Target, a winged helix family transcriptional regulator from Chloroflexota (possibly one domain of it): MIHAGDLVIDRERFLVTAHGHPVRLTFLEFNALWAIAEQDGRVISYEQLAESLWGDTAPDARRCLAVIVSRIRAKLGDQADVIDTVTRVGYRLAPSLAA

Starting antibody Fv: VH: DVQLQESGPSLVKPSQTLSLTCSVTGDSITNNYWSWIRKFPGNRLEYMGYVNYRGGTSYNPSLKSRISITRDTSKNQYYLDLNSVTTEDTATYYCANLLYLYWGQGTLVTVSA VL: DIVLTQSPATLSVTPGNSVSLSCRASQSLDFGLHWYQQKSHESPRLLIKYESRRASGIPSRFSGSGSGTDFTLSINSVETEDFGMYFCQQNDYPPFTFGGGTKLEIK

The two are predicted to dock like this:
């Protein structure tokens, strides 16, 4: 289970809540969010994330990931900034304000 | 290369437990999601369930009372137990990875008296 | 459960011609639509993952497209090795489900 602000990510139940309310993600979106979040603030590169999600690093992986992350952000609403884009590198979980 | 190989008995009697093993090479079963799928006569495919990276499980509700998926990380194997089988459980059983969409070769299990 | 309906059930084609196979989902999917080929006595072979992404080693004559609830597998210039069953599969929402299949016959 990972906490990021008001976001709770529960991999065992395949459940994400924002402010205690369920956020319905697809299987791919959930696994993308988890792969980013489990880095504990470290950047997961586009290539590492693509390999984690579908086992390859096809040339268009960055564009496909951008679509997936955009869909996650739309579903997270006011928690969208939990996912930080590191331009030309990859994604990370935004640093905790309460650390 | 990731490879999945099913093994177990090809004949099971009604009311018994169908037990299968999936041996995984080329990856650790402590990563990712590892599933069982079956194909009935007539080519209908059914997702049965998975075991995840921590040993947590998710099952198709149609099988929830009869199915158990477990693993042995020291052998890099995961298992299917299907209780109280009937002739309607006759199928080809596959192990598969849900994220990479890899399939084993499949094993035919016949349920017959 | 999300129902995947494939059509037609059987499609006959002369080698060299192109075909399209349909998969319709009962609910909108969001990337989690995949296509498999299965020949007699073989395991399913992944062709297209995530709607349009060809799996490794799959010839460029195979392509996937789709929007909303409607998805298409296209095979340009069908070859004799292409005959067999084709299945769509969704893994967006559990329980994951499969289509009933389309049989491709070479005429």
């Amino acid at each position: 289970m990972i906490h990021a602000g008001d976001l709770v990510i529960d991999r065992e139940r395949f459940l994400v809540t924002a402010h205690g309310h369920p956020v319905r993600l697809t299987f791919l979106e959930f696994n993308a969010l988890w792969a980013i979040a489990e880095q504990d603030g470290r950047v997961i590169s586009y290539e590492q994330l693509a390999e984690s999600l579908w086992g390859d690093t096809a040339p268009d992986a960055r564009r496909c990931l951008a679509v997936i992350v955009s869909r996650i952000r739309a579903k997270l609403g006011d928690q969208a900034d939990v996912i930080d884009t590191v331009t030309r590198v990859g994604y990370r979980l935004a640093p905790s304000l309460a650390a | 290369d990731v490879q999945l190989q099913e093994s177990g008995p090809s004949l099971v009697k009604p009311s018994q437990t169908l037990s299968l093993t999936c041996s995984v090479t080329g990856d650790s079963i402590t990563n990712n999601y590892w599933s069982w799928i079956r194909k009935f006569p007539g080519n209908r495919l059914e997702y049965m369930g998975y075991v995840n990276y921590r040993g947590g499980t998710s099952y198709n509700p149609s099988l929830k009372s009869r199915i158990s998926i477990t693993r042995d990380t020291s052998k890099n194997q995961y298992y299917l137990d299907l209780n109280s089988v009937t002739t309607e459980d006759t199928a080809t059983y596959y192990c598969a990875n849900l994220l990479y969409l890899y399939w084993g070769q499949g094993t035919l299990v016949t349920v017959s008296a | 459960d999300i129902v995947l309906t494939q059509s037609p059930a059987t499609l006959s084609v002369t080698p060299g011609n192109s075909v399209s196979l349909s998969c319709r989902a009962s609910q909108s999917l969001d990337f989690g639509l995949h296509w498999y080929q299965q020949k007699s006595h073989e395991s399913p072979r992944l062709l297209i993952k995530y709607e349009s992404r060809r799996a490794s080693g799959i010839p460029s004559r195979f392509s996937g497209s789709g929007s909303g609830t409607d998805f298409t597998l296209s095979i340009n210039s069908v070859e004799t090795e292409d005959f067999g069953m084709y299945f769509c599969q969704q893994n967006d929402y559990p329980p994951f489900t499969f289509g009933g299949g389309t049989k491709l016959e070479i005429k």

The site covers helical stretches of the target at Phe27–Asn31, Glu51–Trp54 and Arg63–Lys75, along with strand residue Phe14 and loop residues Arg11, Arg24–Thr26, Gly55 and Asp60. Numbering is sequential along each chain. Antibody residues are marked heavy or light, and unmarked residues are the target's.

All structures and binding effects here are computed, and only experiments could confirm them. Each variant is built on and compared with the reference, the best design so far. Initially that is the starting Fv, which has no reliably predicted binding pose.

## Variant 1

Light D30I + light R53H scores below the reference in the prediction. It removes an acid from CDR-L1 and an arginine from CDR-L2, and the pose stays uncertain, so no contact explains the drop.

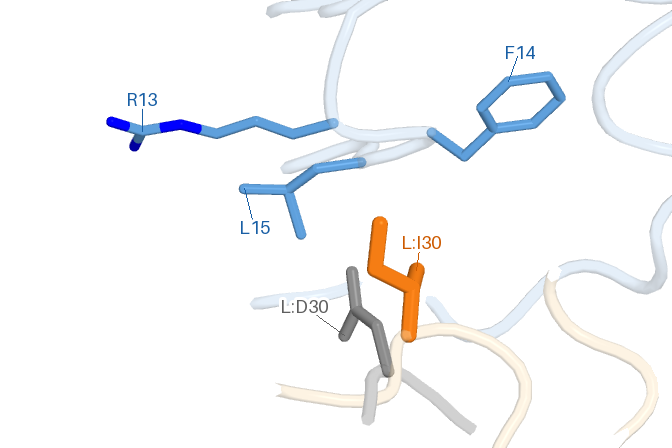
Light D30I near Arg13, Phe14 and Leu15, with the old binder overlaid on the new pose (old side chain gray, new orange, target residues blue). Dashes in these pictures mark polar contacts in a single prediction; the discussion ignores those that don't recur across predictions.

## Variant 2

Light Y50T + light R53T comes out about level in the prediction. Two small polar side chains in CDR-L2 leave the binding mode unresolved, and the reference stays.

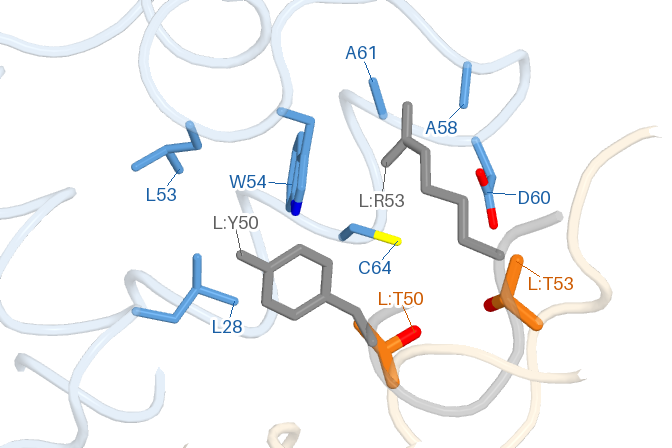
Light Y50T + light R53T near Leu28, Trp54, Asp60 and Cys64.

## Variant 3

Heavy L98P + heavy L99Y is predicted to destabilize the complex. Proline may constrain the short CDR-H3 unfavorably, but there is no dependable pose to check this against.

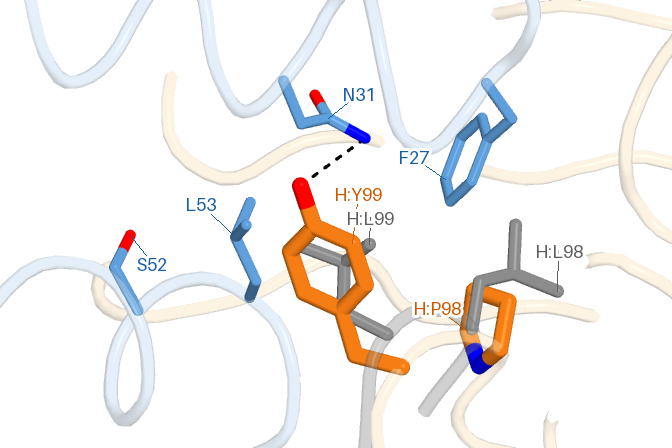
Heavy L98P + heavy L99Y near Phe27, Asn31, Ser52 and Leu53.

## Variant 4

With heavy Y33R + light F96V, the design falls behind in the prediction. CDR-H1 and CDR-L3 each lose an aromatic ring, and the antibody's placement remains unclear.

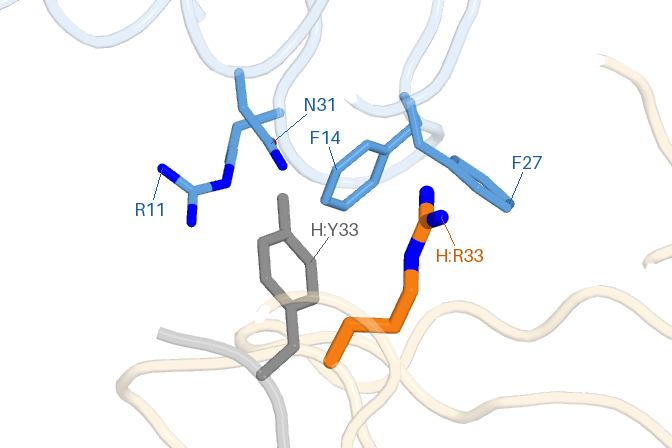
Heavy Y33R near Arg11, Phe14, Phe27 and Asn31.

## Variant 5

Heavy Y100F + light R53Y scores below the reference in the model. CDR-H3 loses a hydroxyl and CDR-L2 trades a charge for a ring, without a trustworthy interface emerging.

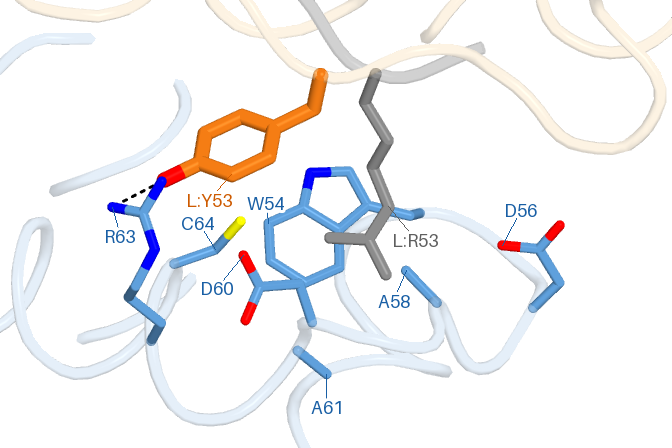
Light R53Y near Trp54, Asp56, Arg63 and Cys64.

## Variant 6

The prediction puts light Y50L + light Y93P behind. Tyrosines in CDR-L2 and CDR-L3 give way to smaller nonpolar residues, and no contacts are certain enough to interpret.

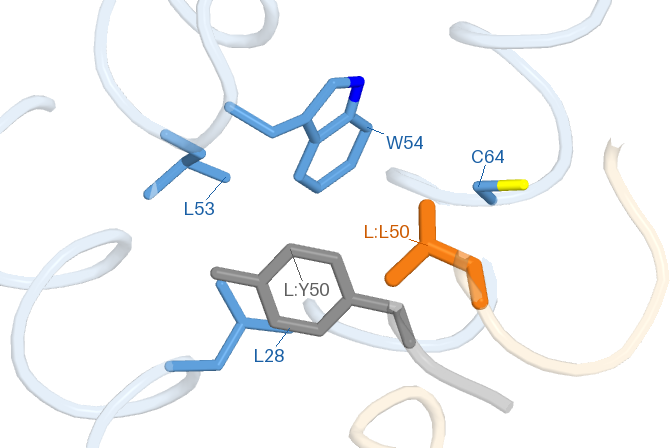
Light Y50L near Leu28, Leu53, Trp54 and Cys64.

## Variant 7

Light D30Y + light F31V is expected to destabilize the complex. In effect, CDR-L1 loses its acid and moves its ring back one position. The pose is still unsettled.

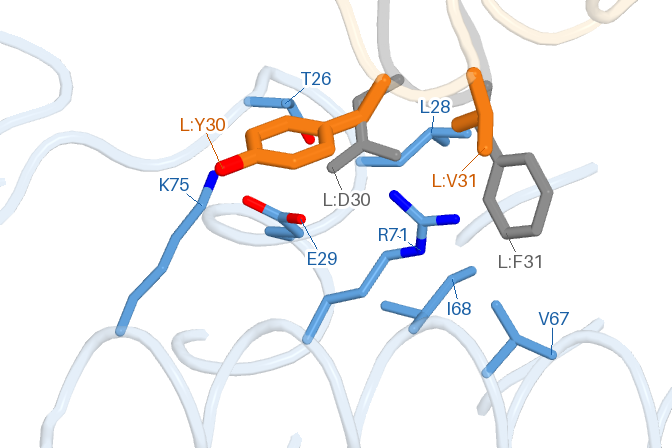
Light D30Y + light F31V near Glu29, Ile68, Arg71 and Lys75.

## Variant 8

Heavy L98Y + light D30K comes out behind in the prediction. It enlarges a CDR-H3 side chain and reverses a CDR-L1 charge, again without a credible pose. The starting Fv remains the reference.

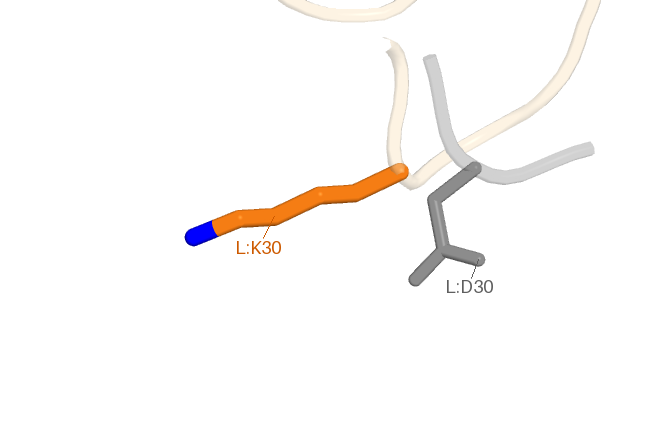
Light D30K, with the old binder overlaid on the new pose and no target residue near enough to draw.

## Variant 9

Heavy R54D + heavy Y100R is predicted to stabilize the complex, and both substitutions are carried forward. A defined pose now appears. Heavy Arg100 in CDR-H3 hydrogen bonds to the backbone of Glu51 and lies against Trp54 and Gly55. A helix ends here, and arginine suits the carbonyls exposed at such ends. Heavy Asp54 in CDR-H2 sits near the like-charged Glu12. The arginine therefore looks the likelier contributor, though neither substitution is tested alone.

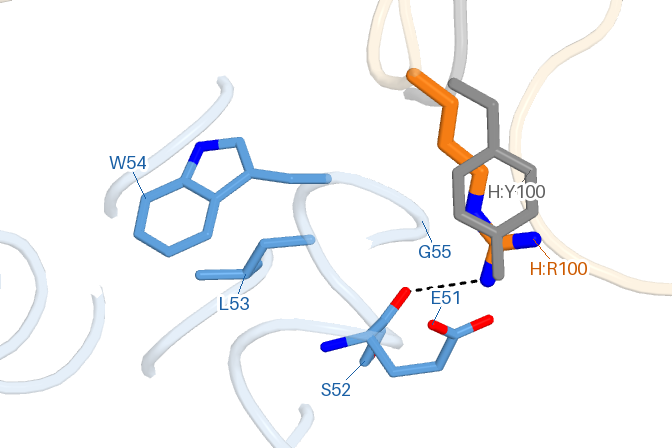
Heavy Y100R beside the stretch from Glu51 to Gly55.

## Variant 10

Heavy Y33L + heavy D54H scores far below the new reference in the prediction, and the defined pose is lost. Heavy Tyr33 rests on Phe27 and Asn31 and hydrogen bonds to the latter, which a leucine side chain cannot do. This may outweigh any relief from removing the acid near Glu12, but the two effects cannot be separated.

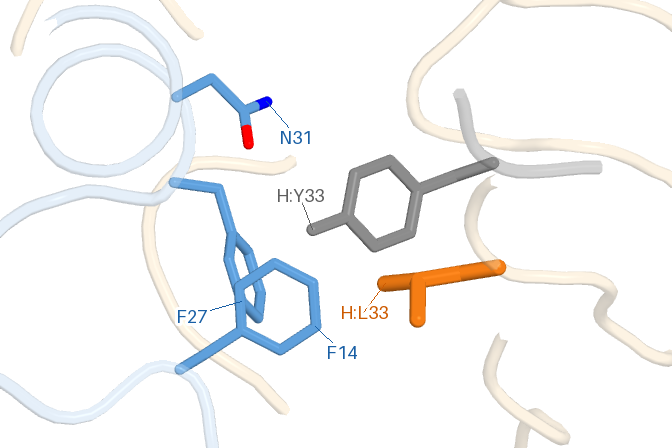
Heavy Y33L near Phe14, Phe27 and Asn31.

## Variant 11

For heavy L99I + light D92A, the prediction is a less stable complex, and the pose again becomes uncertain. In the reference, heavy Leu99 presses on Phe27 and Asn31, and isoleucine's branch close to the backbone may fit there less well. Light Asp92 touches Thr26 and makes a backbone-to-backbone hydrogen bond with Phe27, which alanine could in principle keep.

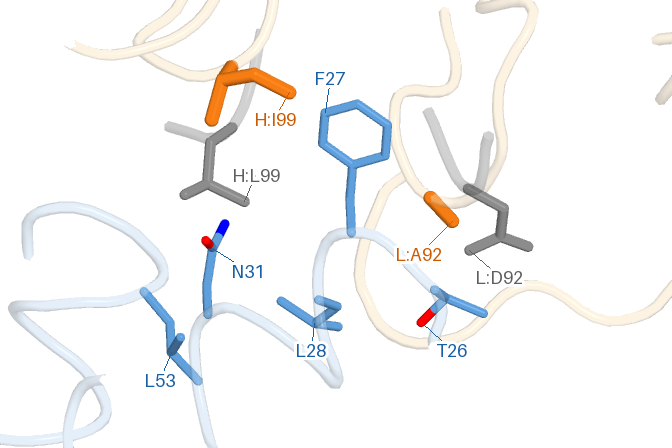
Heavy L99I + light D92A around Thr26, Phe27, Leu28 and Asn31.

## Variant 12

Light D30E + light R53M comes out far ahead in the prediction, and both substitutions join the reference. Light Asp30 forms salt bridges with Arg71 and Lys75. The longer glutamate keeps the Lys75 bridge, still lies against Arg71 and adds Thr26, while remaining near the like-charged Glu29.

Light Met53 gives up the arginine's salt bridge with Asp56 and nestles against Arg63 and Cys64. A flexible, neutral chain plausibly suits this spot beside a positive residue. Elsewhere, heavy Asn32 and heavy Arg100 gain hydrogen bonds to the backbones of Leu53 and Ser52, respectively, and heavy Leu99 reaches Leu28. The gain belongs to the pair of substitutions.

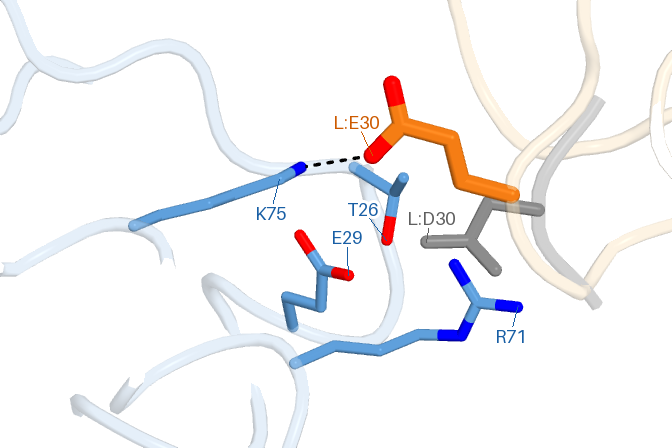
Light D30E among Thr26, Glu29, Arg71 and Lys75.

## Variant 13

Light F31M + light Y93W is predicted to destabilize the complex greatly. Light Phe31 covers a hydrophobic helix face made of Cys64, Val67 and Ile68, whereas the narrower methionine misses Val67. Light Trp93 adds Leu25 to the tyrosine's contacts with Arg24 and Thr26. Heavy Asn32 loses its bond to Leu53, heavy Leu99 leaves Leu28, and the salt bridge from light framework Lys49 to Asp60 breaks, suggesting a looser fit overall.

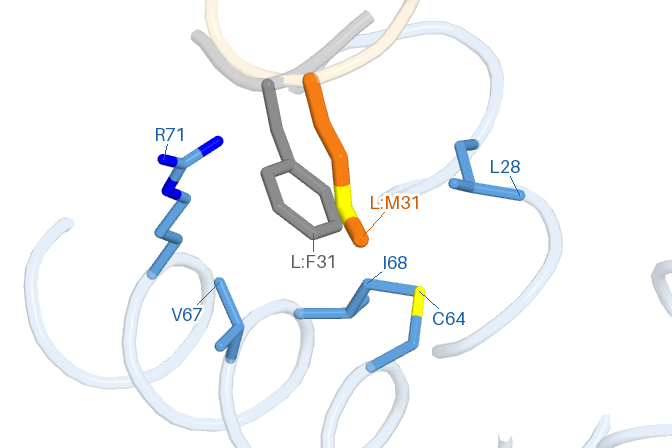
Light F31M near Cys64, Val67 and Ile68.

## Variant 14

The model scores heavy L99F + light Y93W far below the reference. Heavy Phe99 keeps the leucine's contact with Phe27 but loses Leu28 and Asn31, and light Trp93 again adds Leu25. Light Phe31 gains Leu28 and light Pro94 gains Phe27, but light Lys49, light Tyr50 and light Met53 part from Asp60, Cys64 and Arg63, respectively. The added bulk may be levering the CDR-L2 side away.

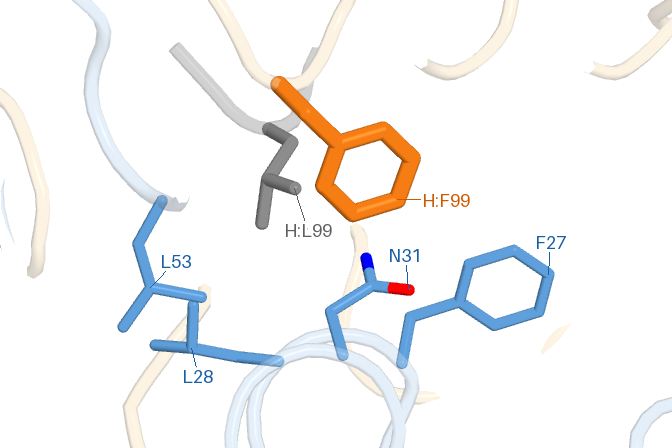
Heavy L99F near Phe27, Leu28, Asn31 and Leu53.

## Variant 15

Light F31M + light P94L lands far behind in the prediction. This time light Met31 keeps Cys64 and Val67 but misses Ile68. Neither residue at light 94 holds a lasting target contact, though losing proline could alter CDR-L3. Contacts to Leu53, Asp60 and Arg63 also lapse. Both variants with light Met31 fare poorly, which suggests a preference for the ring, although each has a second substitution.

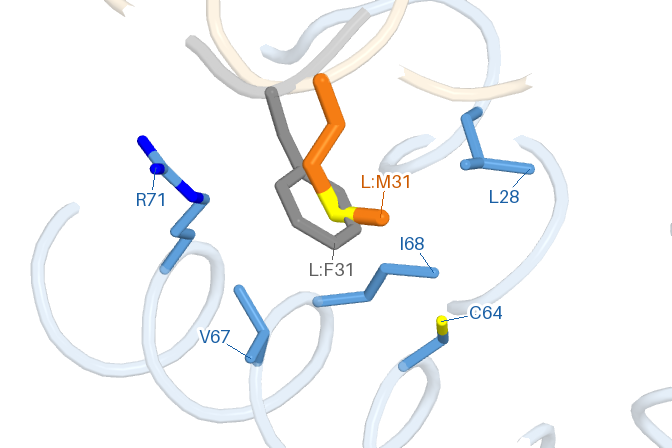
Light F31M beside Cys64, Val67, Ile68 and Arg71.

## Variant 16

Light F31Y + light Y50W is expected to destabilize the complex sharply. The pose shifts, and light Tyr31 leaves Cys64 and Val67 for Thr26, Leu28, Glu29 and Arg71, keeping Ile68 and hydrogen bonding to Glu29. Its hydroxyl may favor these more polar surroundings.

Light Trp50 still touches Leu28 and Trp54, but lacks the tyrosine's hydrogen bond to Trp54 and its contact with Cys64. Heavy Leu98 gains Phe27, while heavy Leu99 loses Leu28, heavy Arg100 loses Ser52 and the Asp60 bridge opens. The new contacts apparently do not make up for the old fit.

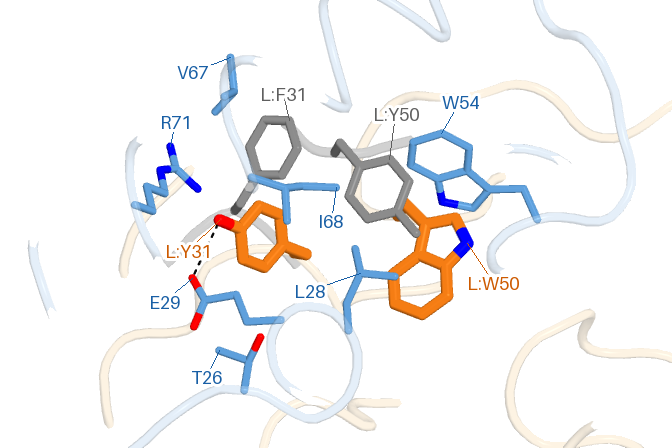
Light F31Y + light Y50W near Leu28, Glu29, Trp54 and Ile68.

## Variant 17

Heavy Y53R + light D92A scores below the reference in the prediction. Heavy Tyr53 leans on Arg11 and hydrogen bonds to it. Arginine loses that bond and brings like charges together, probably offsetting its new salt bridge with Glu38. Light Ala92 retains the Thr26 contact and the Phe27 backbone bond, so these do not need the acid. Light Phe31 gains Leu28, but light-chain contacts around CDR-L2 with Asp60, Arg63 and Cys64 are lost.

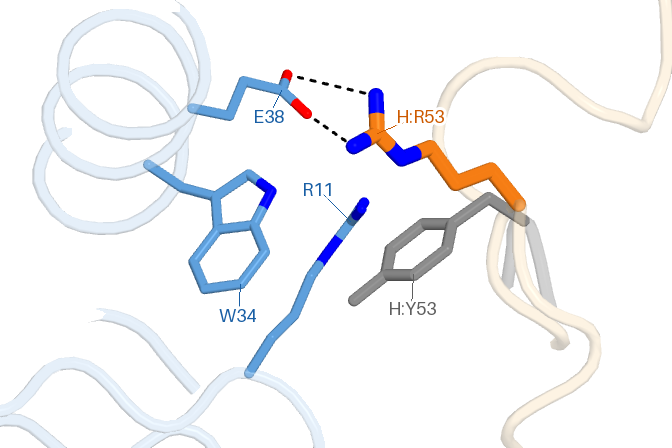
Heavy Y53R near Arg11, Trp34 and Glu38.

## Variant 18

Heavy Y53P + heavy L99F leaves predicted stability about unchanged, so the reference stays. Heavy Pro53 touches Arg11 without a hydrogen bond, and heavy Asp54 gains a salt bridge to it that may compensate. Heavy Phe99 keeps Phe27, Leu28 and Asn31 and adds Leu53. Light Phe31 trades Val67 for Leu28, and the heavy Asn32 bond and the Asp60 bridge lapse at little net cost. Since phenylalanine can fit at heavy 99, suspicion in variant 14 falls more on light Y93W.

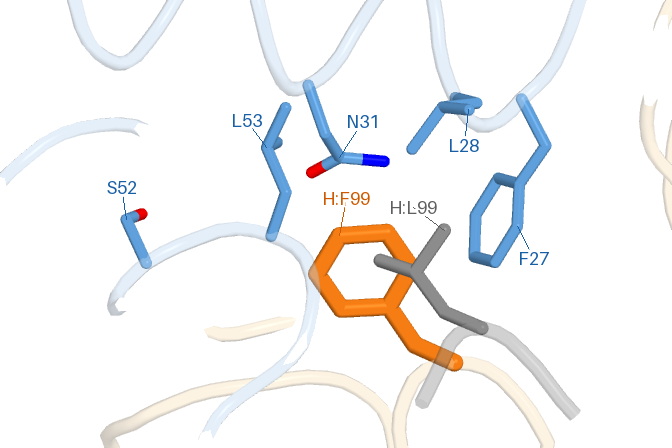
Heavy L99F among Phe27, Leu28, Asn31 and Leu53.

## Final design

Variant 12 is the best overall, carrying heavy R54D + heavy Y100R + light D30E + light R53M. It comes out far ahead of the start in the prediction, with a confidently modelled interface.

Final sequence: VH: DVQLQESGPSLVKPSQTLSLTCSVTGDSITNNYWSWIRKFPGNRLEYMGYVNYDGGTSYNPSLKSRISITRDTSKNQYYLDLNSVTTEDTATYYCANLLRLYWGQGTLVTVSA VL: DIVLTQSPATLSVTPGNSVSLSCRASQSLEFGLHWYQQKSHESPRLLIKYESMRASGIPSRFSGSGSGTDFTLSINSVETEDFGMYFCQQNDYPPFTFGGGTKLEIK

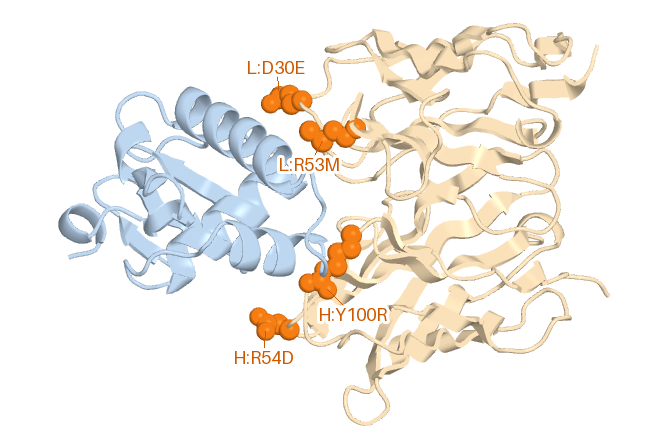
The final complex, with the target pale blue, the binder pale orange and side chains that differ from the start as orange spheres.

## What the target wants

The predictions favor hydrophobic cover around Phe27 and Leu28: tyrosine at heavy 33, which also bonds to Asn31, and leucine or possibly phenylalanine at heavy 99, supported by heavy Tyr50 and light Phe96. Light Asp92 holds Phe27 through its backbone. The helix end at Glu51–Leu53 suits arginine at heavy 100, which bonds to its backbone.

On the light chain, the favored side chains are tyrosine at 50 for Leu28 and Trp54, phenylalanine at 31 for Cys64, Val67 and Ile68, methionine at 53 beside Arg63, and glutamate at 30 facing Arg71 and Lys75.

The predictions argue against tryptophan at light 50 or 93, methionine or tyrosine at light 31, leucine at heavy 33, isoleucine at heavy 99, and a positive charge at heavy 53 beside Arg11. Because substitutions always come in pairs, each single-position preference remains an inference.